# Side-chain swaps in a nanobody against a bacterial oxidoreductase

The starting design is a 123-residue nanobody, modelled against helices and loops of an oxidoreductase from Pseudomonadota.

Target: MERQVCVVTGSSSGIGAATARLFASRGWNVVVNYSREAAPAEAVAAECRALGAEVLVVKANVAEDADCRALAAAVDAKWGRCDVLVNNAGTTKFVHVRNFDGLDAADFQRIYGVNVVGAFQMVRAFTPLLKKHPGSGVVNISSIAAATGLGSCLAYAASKGALNTLTMSLARALGPEVRVNAIAPGLVETPWLQNGMGAEKYAAGVEAYKVRSALADIILPEDIATTAWYLGVDARKTTGEVLLVDAGTKVPPP

Starting binder: EVQLVESGGGLVQAGGSLRLSCAASGFTFSESSVGWYRQAPGKQRVVVASIFSGGSARYSNSVKGRFTISRDNAKNTVYLQMNSLKPEDTAVYYCAKGPDNNIFDYFLENYYWGQGTQVTVSS

Numbering is sequential along each chain, not by an antibody scheme. The binder's CDR3 spreads over a largely hydrophobic surface that includes target F94, L150, M197 and Y209. CDR2 meets target V211 to A214 and the terminal prolines P252 to P254, while the framework rests on the helical stretch from target E200 to V211.

All structures and outcomes here are predicted, and none is measured. Each variant is compared with the parent sequence, meaning the best design so far.

## 1. N101D

Binder N101, in CDR3, has no steady contact with the target. How does N101D affect complex formation?

It is predicted to leave complex formation about the same, so the parent sequence stays. The aspartate only grazes target R212, probably too lightly for their opposite charges to matter.

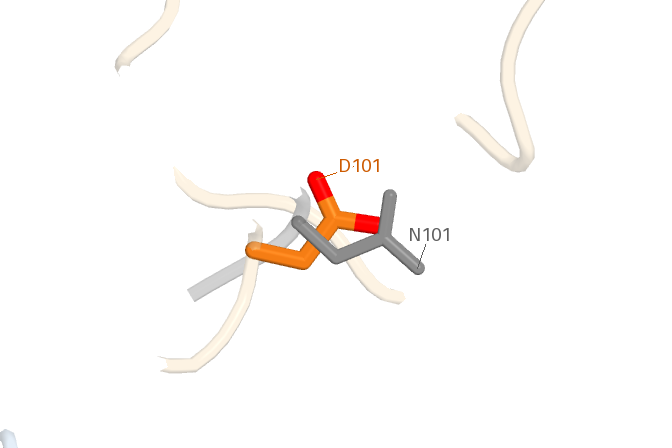
N101D, with no target residue near enough to draw; close-ups show old side chains in gray, new ones in orange and target residues in blue. The close-ups each come from a single predicted structure, whose polar contacts are dashed; the description keeps to bonds found in a majority of the models.

## 2. P99Y and F104V

In CDR3, P99 rests on target L150, and F104 on target A208, Y209, R212 and T249. With P99Y and F104V, does the binder become less sticky?

No, it is predicted to become stickier, and both swaps carry forward. The tyrosine keeps target L150, while the valine keeps only T249. Contacts alone do not explain the gain, and neither swap can be credited separately.

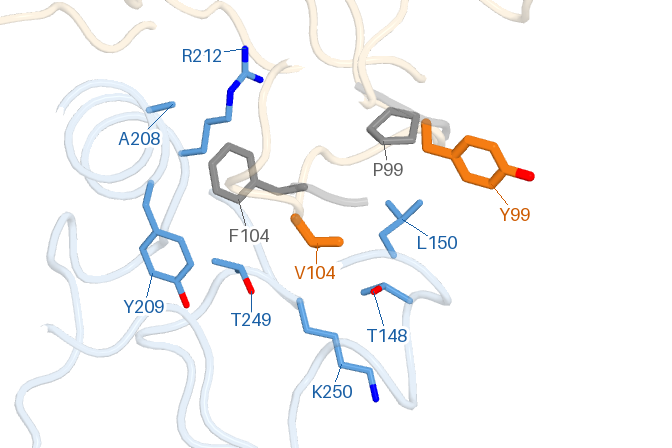
P99Y and F104V among target L150, Y209, R212 and T249.

## 3. S56N, F107V and Y111F

Binder S56 hydrogen-bonds to the target's P254 backbone, F107 lies against target F94, G151, S152 and M197, and Y111 brushes target R98, A208 and R212. What's the likely effect of S56N, F107V and Y111F?

Likely a loss in binding. The asparagine keeps the hydrogen bond and the new phenylalanine meets target R212, but the valine scarcely reaches G151. Losing the ring at binder position 107 is a plausible cause.

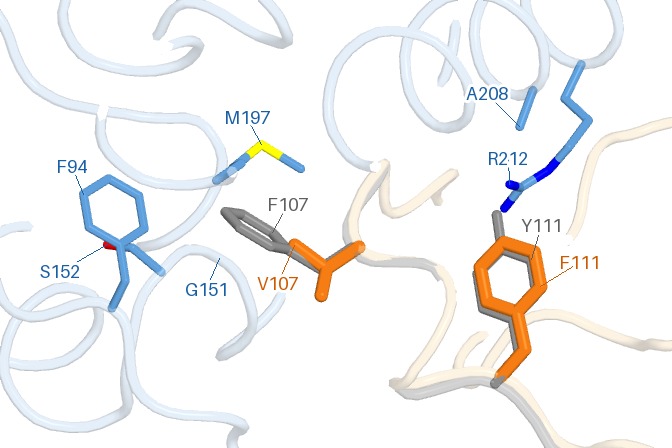
F107V and Y111F with target F94, G151, M197 and R212.

## 4. F52Q and S56W

In CDR2, F52 sits against target R212, P252 and P253, and S56 bonds to the target's P254 backbone. Does the F52Q and S56W variant bind more tightly than the parent sequence?

No, predicted binding is weaker. The glutamine retains only target P252, and the tryptophan trades the hydrogen bond for contact with P253. New contacts nearby apparently cannot offset a looser hold on the target's tail.

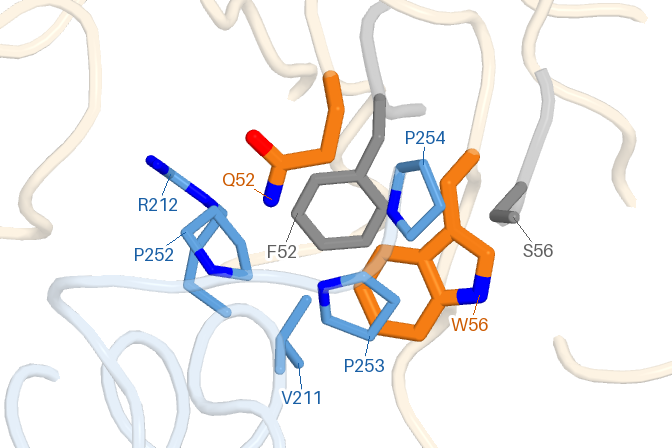
F52Q and S56W beside target R212 and P252 to P254.

## 5. R58I and D105M

Binder R58 leans on target V211 and hydrogen-bonds to the backbone of V211 and S213, while binder D105 touches target L150. What do R58I and D105M do to complex formation?

It is predicted to be strongly disfavoured, and no reliable bound arrangement emerges. Isoleucine's side chain cannot donate hydrogen bonds, which may explain the loss, though D105M could contribute.

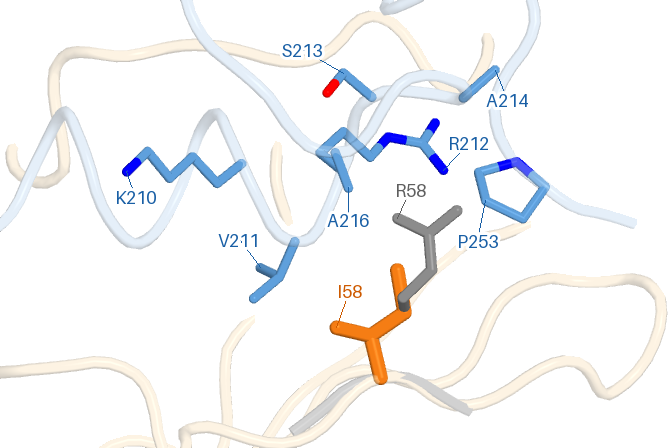
R58I near target V211, S213 and A214.

## 6. N101D

In the parent sequence, which now carries Y99 and V104, N101 still lacks a steady partner. Does N101D make this binder less sticky?

No, it is computed to be stickier, and the swap is kept. D101 forms a backbone hydrogen bond with target R212, and binder Q44 and Y99 gain bonds to target E200 and R98 respectively, though some other contacts lapse. Since the same swap is neutral in variant 1, its value seems to depend on the surrounding loop.

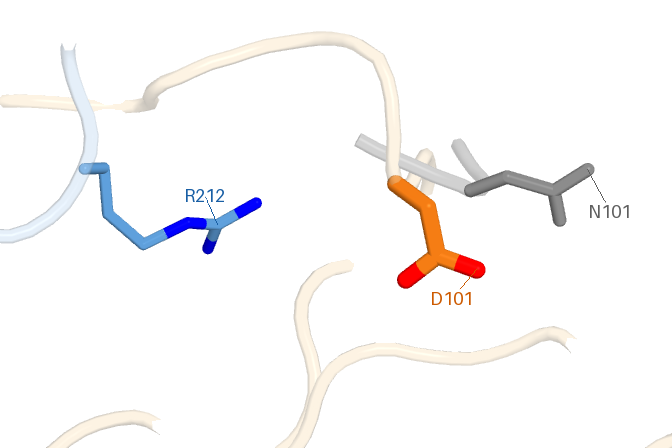
N101D next to target R212.

## 7. F52H and S56D

Binder F52 contacts target R212, P252 and P253, while S56 bonds to target P254 through both backbone and side chain. What's the likely effect of F52H and S56D?

Likely a large loss in binding. Histidine keeps the ring's partners, but aspartate loses the side-chain bond, and binder R58 lets go of target A214. Unlike serine, aspartate cannot normally donate a side-chain hydrogen bond, which may matter here, as may the more polar ring.

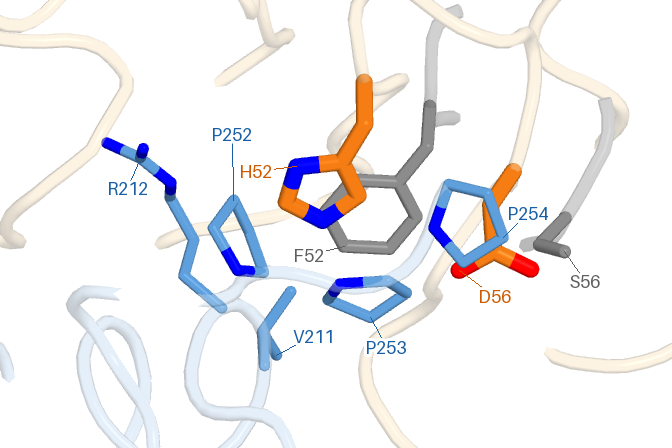
F52H and S56D against target R212, P253 and P254.

## 8. R58F

Binder R58 lies on target V211 and bonds to the backbone of V211, S213 and A214. Does the R58F variant bind more tightly than the parent sequence?

No, modelled binding is far weaker, and the binder cannot be placed with confidence. This lone swap suggests that hydrophobic bulk cannot replace arginine's hydrogen bonds.

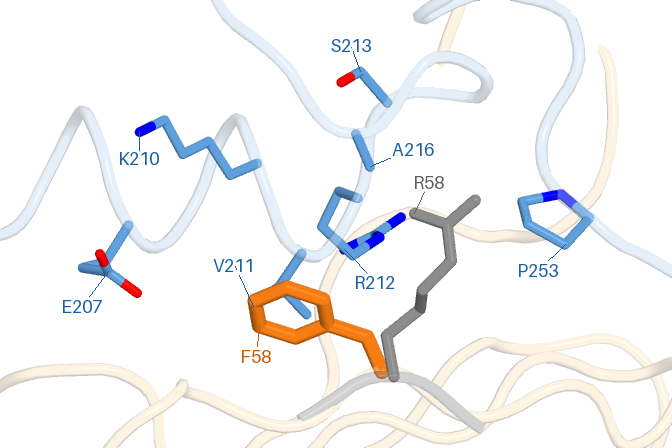
R58F laid onto the parent's pose, near target V211 and S213.

## 9. R58K

Binder R58 presents a positive charge to the backbone of target V211, S213 and A214. How does R58K, which keeps that charge, affect complex formation?

Complex formation is predicted to be strongly disfavoured. Lysine still touches target V211 but makes none of those hydrogen bonds. Charge alone seems insufficient, probably because arginine's flat guanidinium group can reach several backbone carbonyls at once.

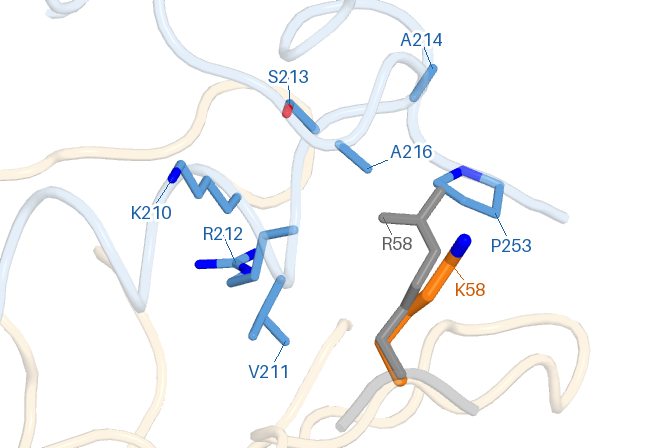
R58K with target V211, S213 and A214.

## 10. R58W and V104Q

Binder R58 holds the target backbone around S213, and binder V104 nestles against target Y209, R212 and T249. With R58W and V104Q, does the binder become less sticky?

Yes, it is predicted to be far less sticky, with no dependable model of the complex. Removing the arginine could account for this by itself, so little can be said about the glutamine.

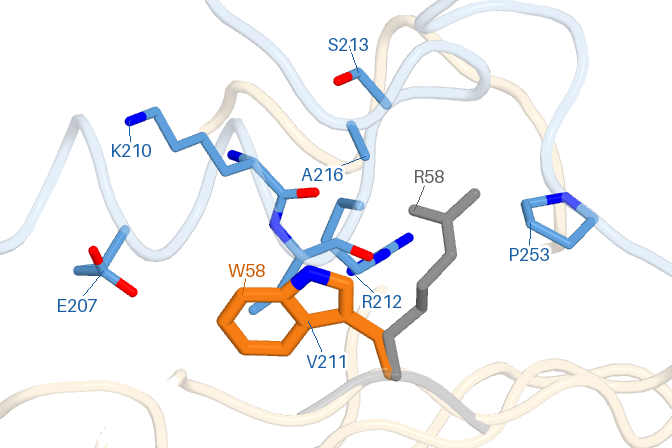
R58W overlaid on the parent's pose, beside target V211 and S213.

## 11. R58Y and N102L

Binder R58 bonds to target V211, S213 and A214, whereas binder N102 only skims target T249 and K250. What's the likely effect of R58Y and N102L?

Likely a large loss in binding, with the binder's placement left uncertain. A tyrosine hydroxyl presumably cannot reproduce arginine's network, and any effect of the leucine is obscured.

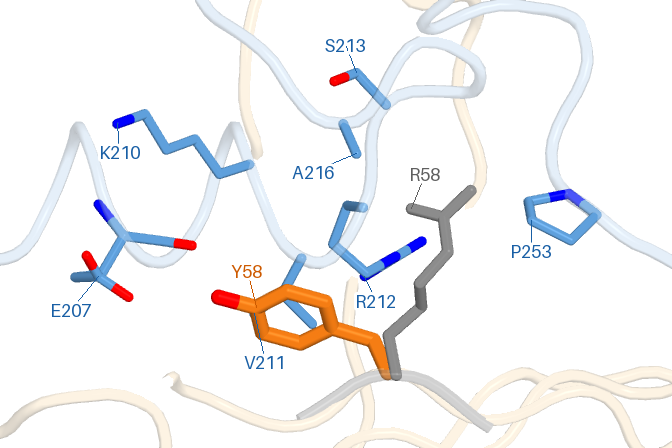
R58Y placed on the parent's pose, near target V211 and S213.

## 12. F52W, V104P and L108G

Binder F52 meets target R212, P252 and P253, V104 meets target Y209, R212 and T249, and L108 meets target A204. Do F52W, V104P and L108G give tighter binding?

No, binding is expected to be weaker. Tryptophan loses target P252, proline exchanges Y209 and R212 for T148, and glycine makes no lasting contact. Binder Y106 and F107 also lose some partners, hinting that proline and glycine reshape CDR3.

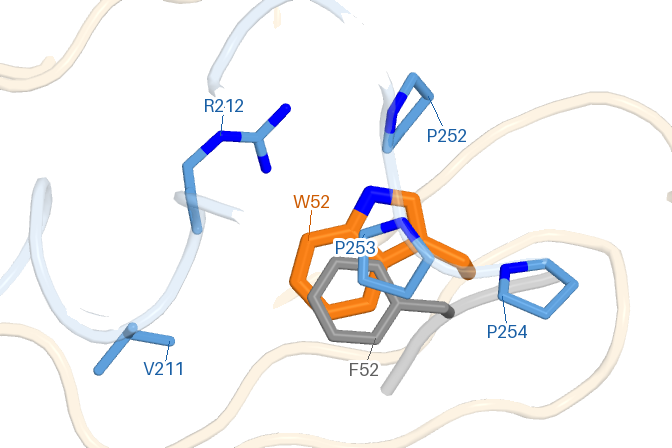
F52W beside target R212, P252 and P253.

## 13. Y106F and N110D

Binder Y106 rests on target L187, G205 and Y209, while N110 lightly touches target V97, R98 and L150. What do Y106F and N110D mean for complex formation?

It is predicted to be disfavoured. The phenylalanine exchanges target Y209 for M197. The aspartate gains hydrogen bonds to target H96, but the binder loses those from Q44 to target E200 and from Y99 to target R98. The losses may outweigh the local gain.

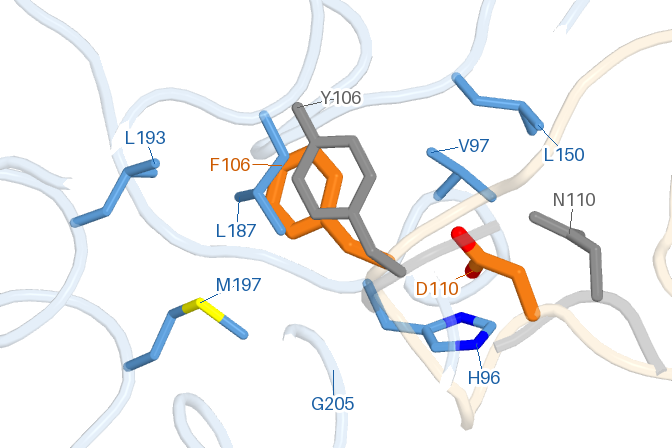
Y106F and N110D among target H96, L187, M197 and G205.

## 14. F52P and N102Q

Binder F52 covers target R212, P252 and P253, and N102 just reaches target T249 and K250. With F52P and N102Q, is the binder less sticky?

Yes, much less sticky in the prediction. The glutamine settles against target K250, but the proline holds only P252. Removing the aromatic ring and constraining the CDR2 backbone could both be costly.

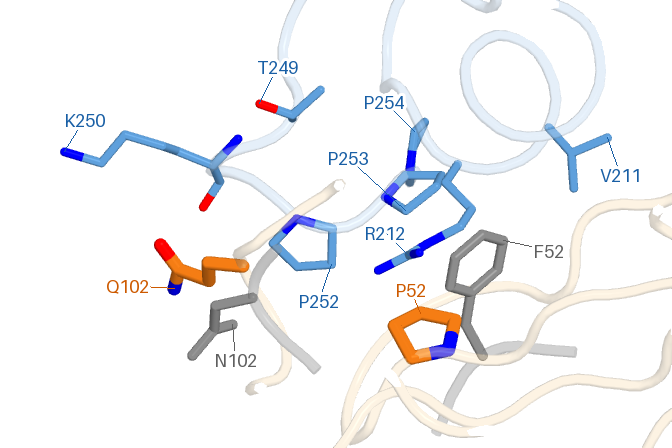
F52P and N102Q with target R212, K250 and P252.

## 15. I103L, V104L and E109L

Binder I103 touches target T148 and L150, and V104 touches target Y209, R212 and T249. Binder E109 lies on target H96, hydrogen-bonds with V97 and R98, and forms a salt bridge with K201. What's the likely effect of I103L, V104L and E109L?

Likely a large loss in binding. L104 keeps the valine's partners, but L103 loses target L150, and L109 gives up the salt bridge and the bond to target V97. Removing the acidic group is a plausible cause, though it is not tested alone.

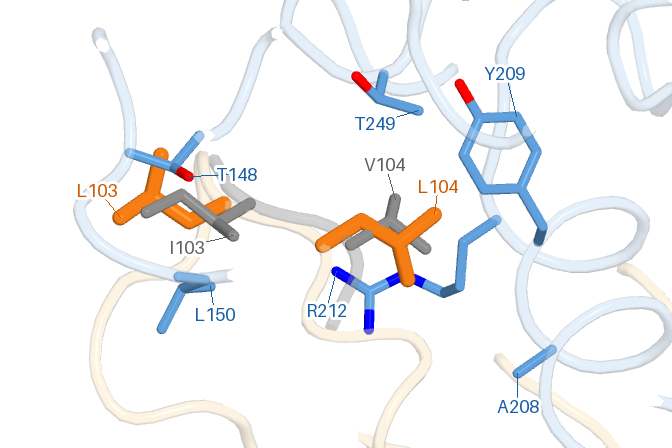
I103L and V104L near target T148, L150, Y209 and T249.

## 16. F107S and N110A

Binder F107 fits against target F94, G151, S152 and M197, while N110 grazes target V97, R98 and L150. Does the F107S and N110A variant bind more tightly?

No, computed binding is far weaker, and no convincing complex forms. As in variant 3, a small side chain at binder position 107 probably leaves a hydrophobic patch uncovered.

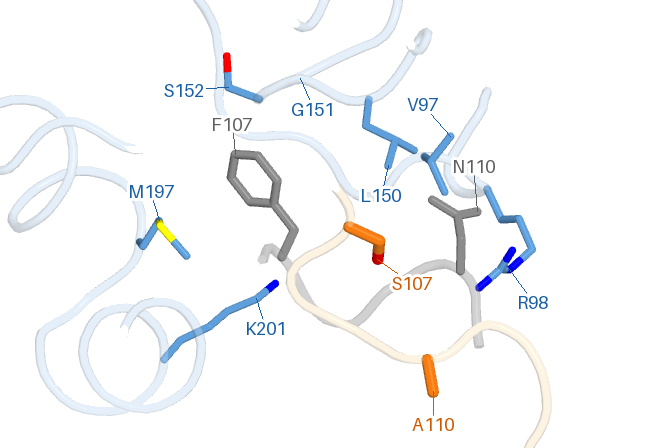
F107S and N110A laid onto the parent's pose, with target V97, G151 and M197.

## 17. G98P, F107W and E109D

Binder G98 has no steady partner, F107 covers target F94, G151, S152 and M197, and E109 engages target H96, V97, R98 and K201. How do G98P, F107W and E109D affect complex formation?

It is predicted to be favoured, and all three swaps are kept. Tryptophan retains the ring's partners and adds target K201, aspartate bonds with target H96 and R98, and proline brushes target R212. That arginine also gains a hydrogen bond with binder S33 and a salt bridge with binder D101. A broader ring and a stiffer loop may both help, but their effects cannot be separated.

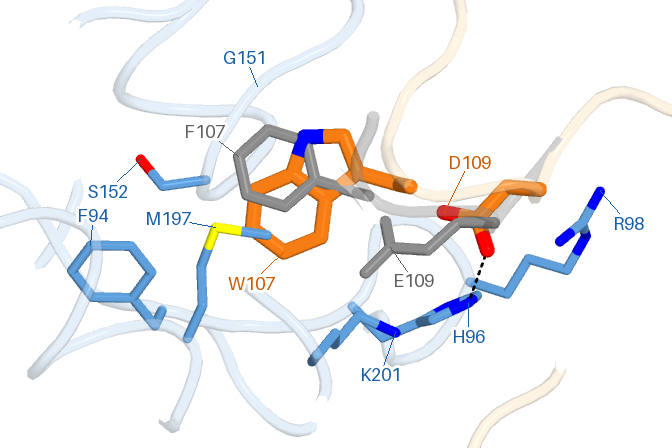
F107W and E109D among target F94, H96, M197 and K201.

## What this target wants from a binder

The best design overall is variant 17, which carries G98P, P99Y, N101D, F104V, F107W and E109D. It is predicted to bind far better than the start, with a confidently modelled interface.

Final binder: EVQLVESGGGLVQAGGSLRLSCAASGFTFSESSVGWYRQAPGKQRVVVASIFSGGSARYSNSVKGRFTISRDNAKNTVYLQMNSLKPEDTAVYYCAKPYDDNIVDYWLDNYYWGQGTQVTVSS

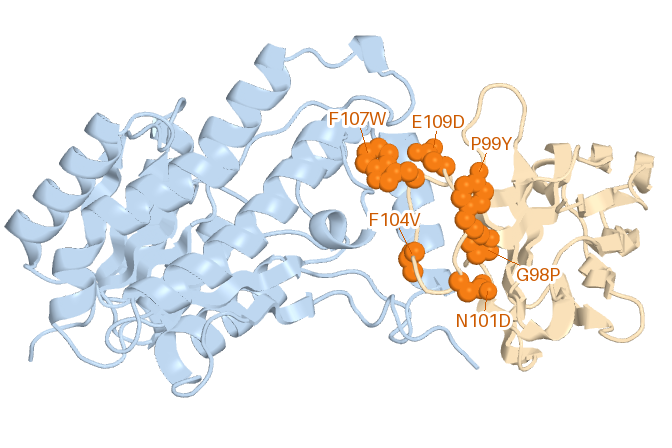
The final complex, with the target pale blue, the binder pale orange and side chains that differ from the start as orange spheres.

Most clearly, the predictions favour arginine at binder position 58, bonded in the final design to the backbone of target K210, V211, S213 and A214. They also favour keeping binder F52 and S56 against the proline tail, although the evidence there comes from combined swaps.

In CDR3, they favour a large aromatic at 107 against target F94 and M197, and tyrosine at 106 against target L187 and Y209. Valine suffices at 104 when paired with tyrosine at 99. Acidic side chains appear to suit 109, near target H96, and, in this loop background, 101, facing target R212.

The predictions argue against replacing binder R58, even with lysine. More tentatively, they disfavour shrinking binder position 107, making 109 hydrophobic, or disturbing F52 and S56.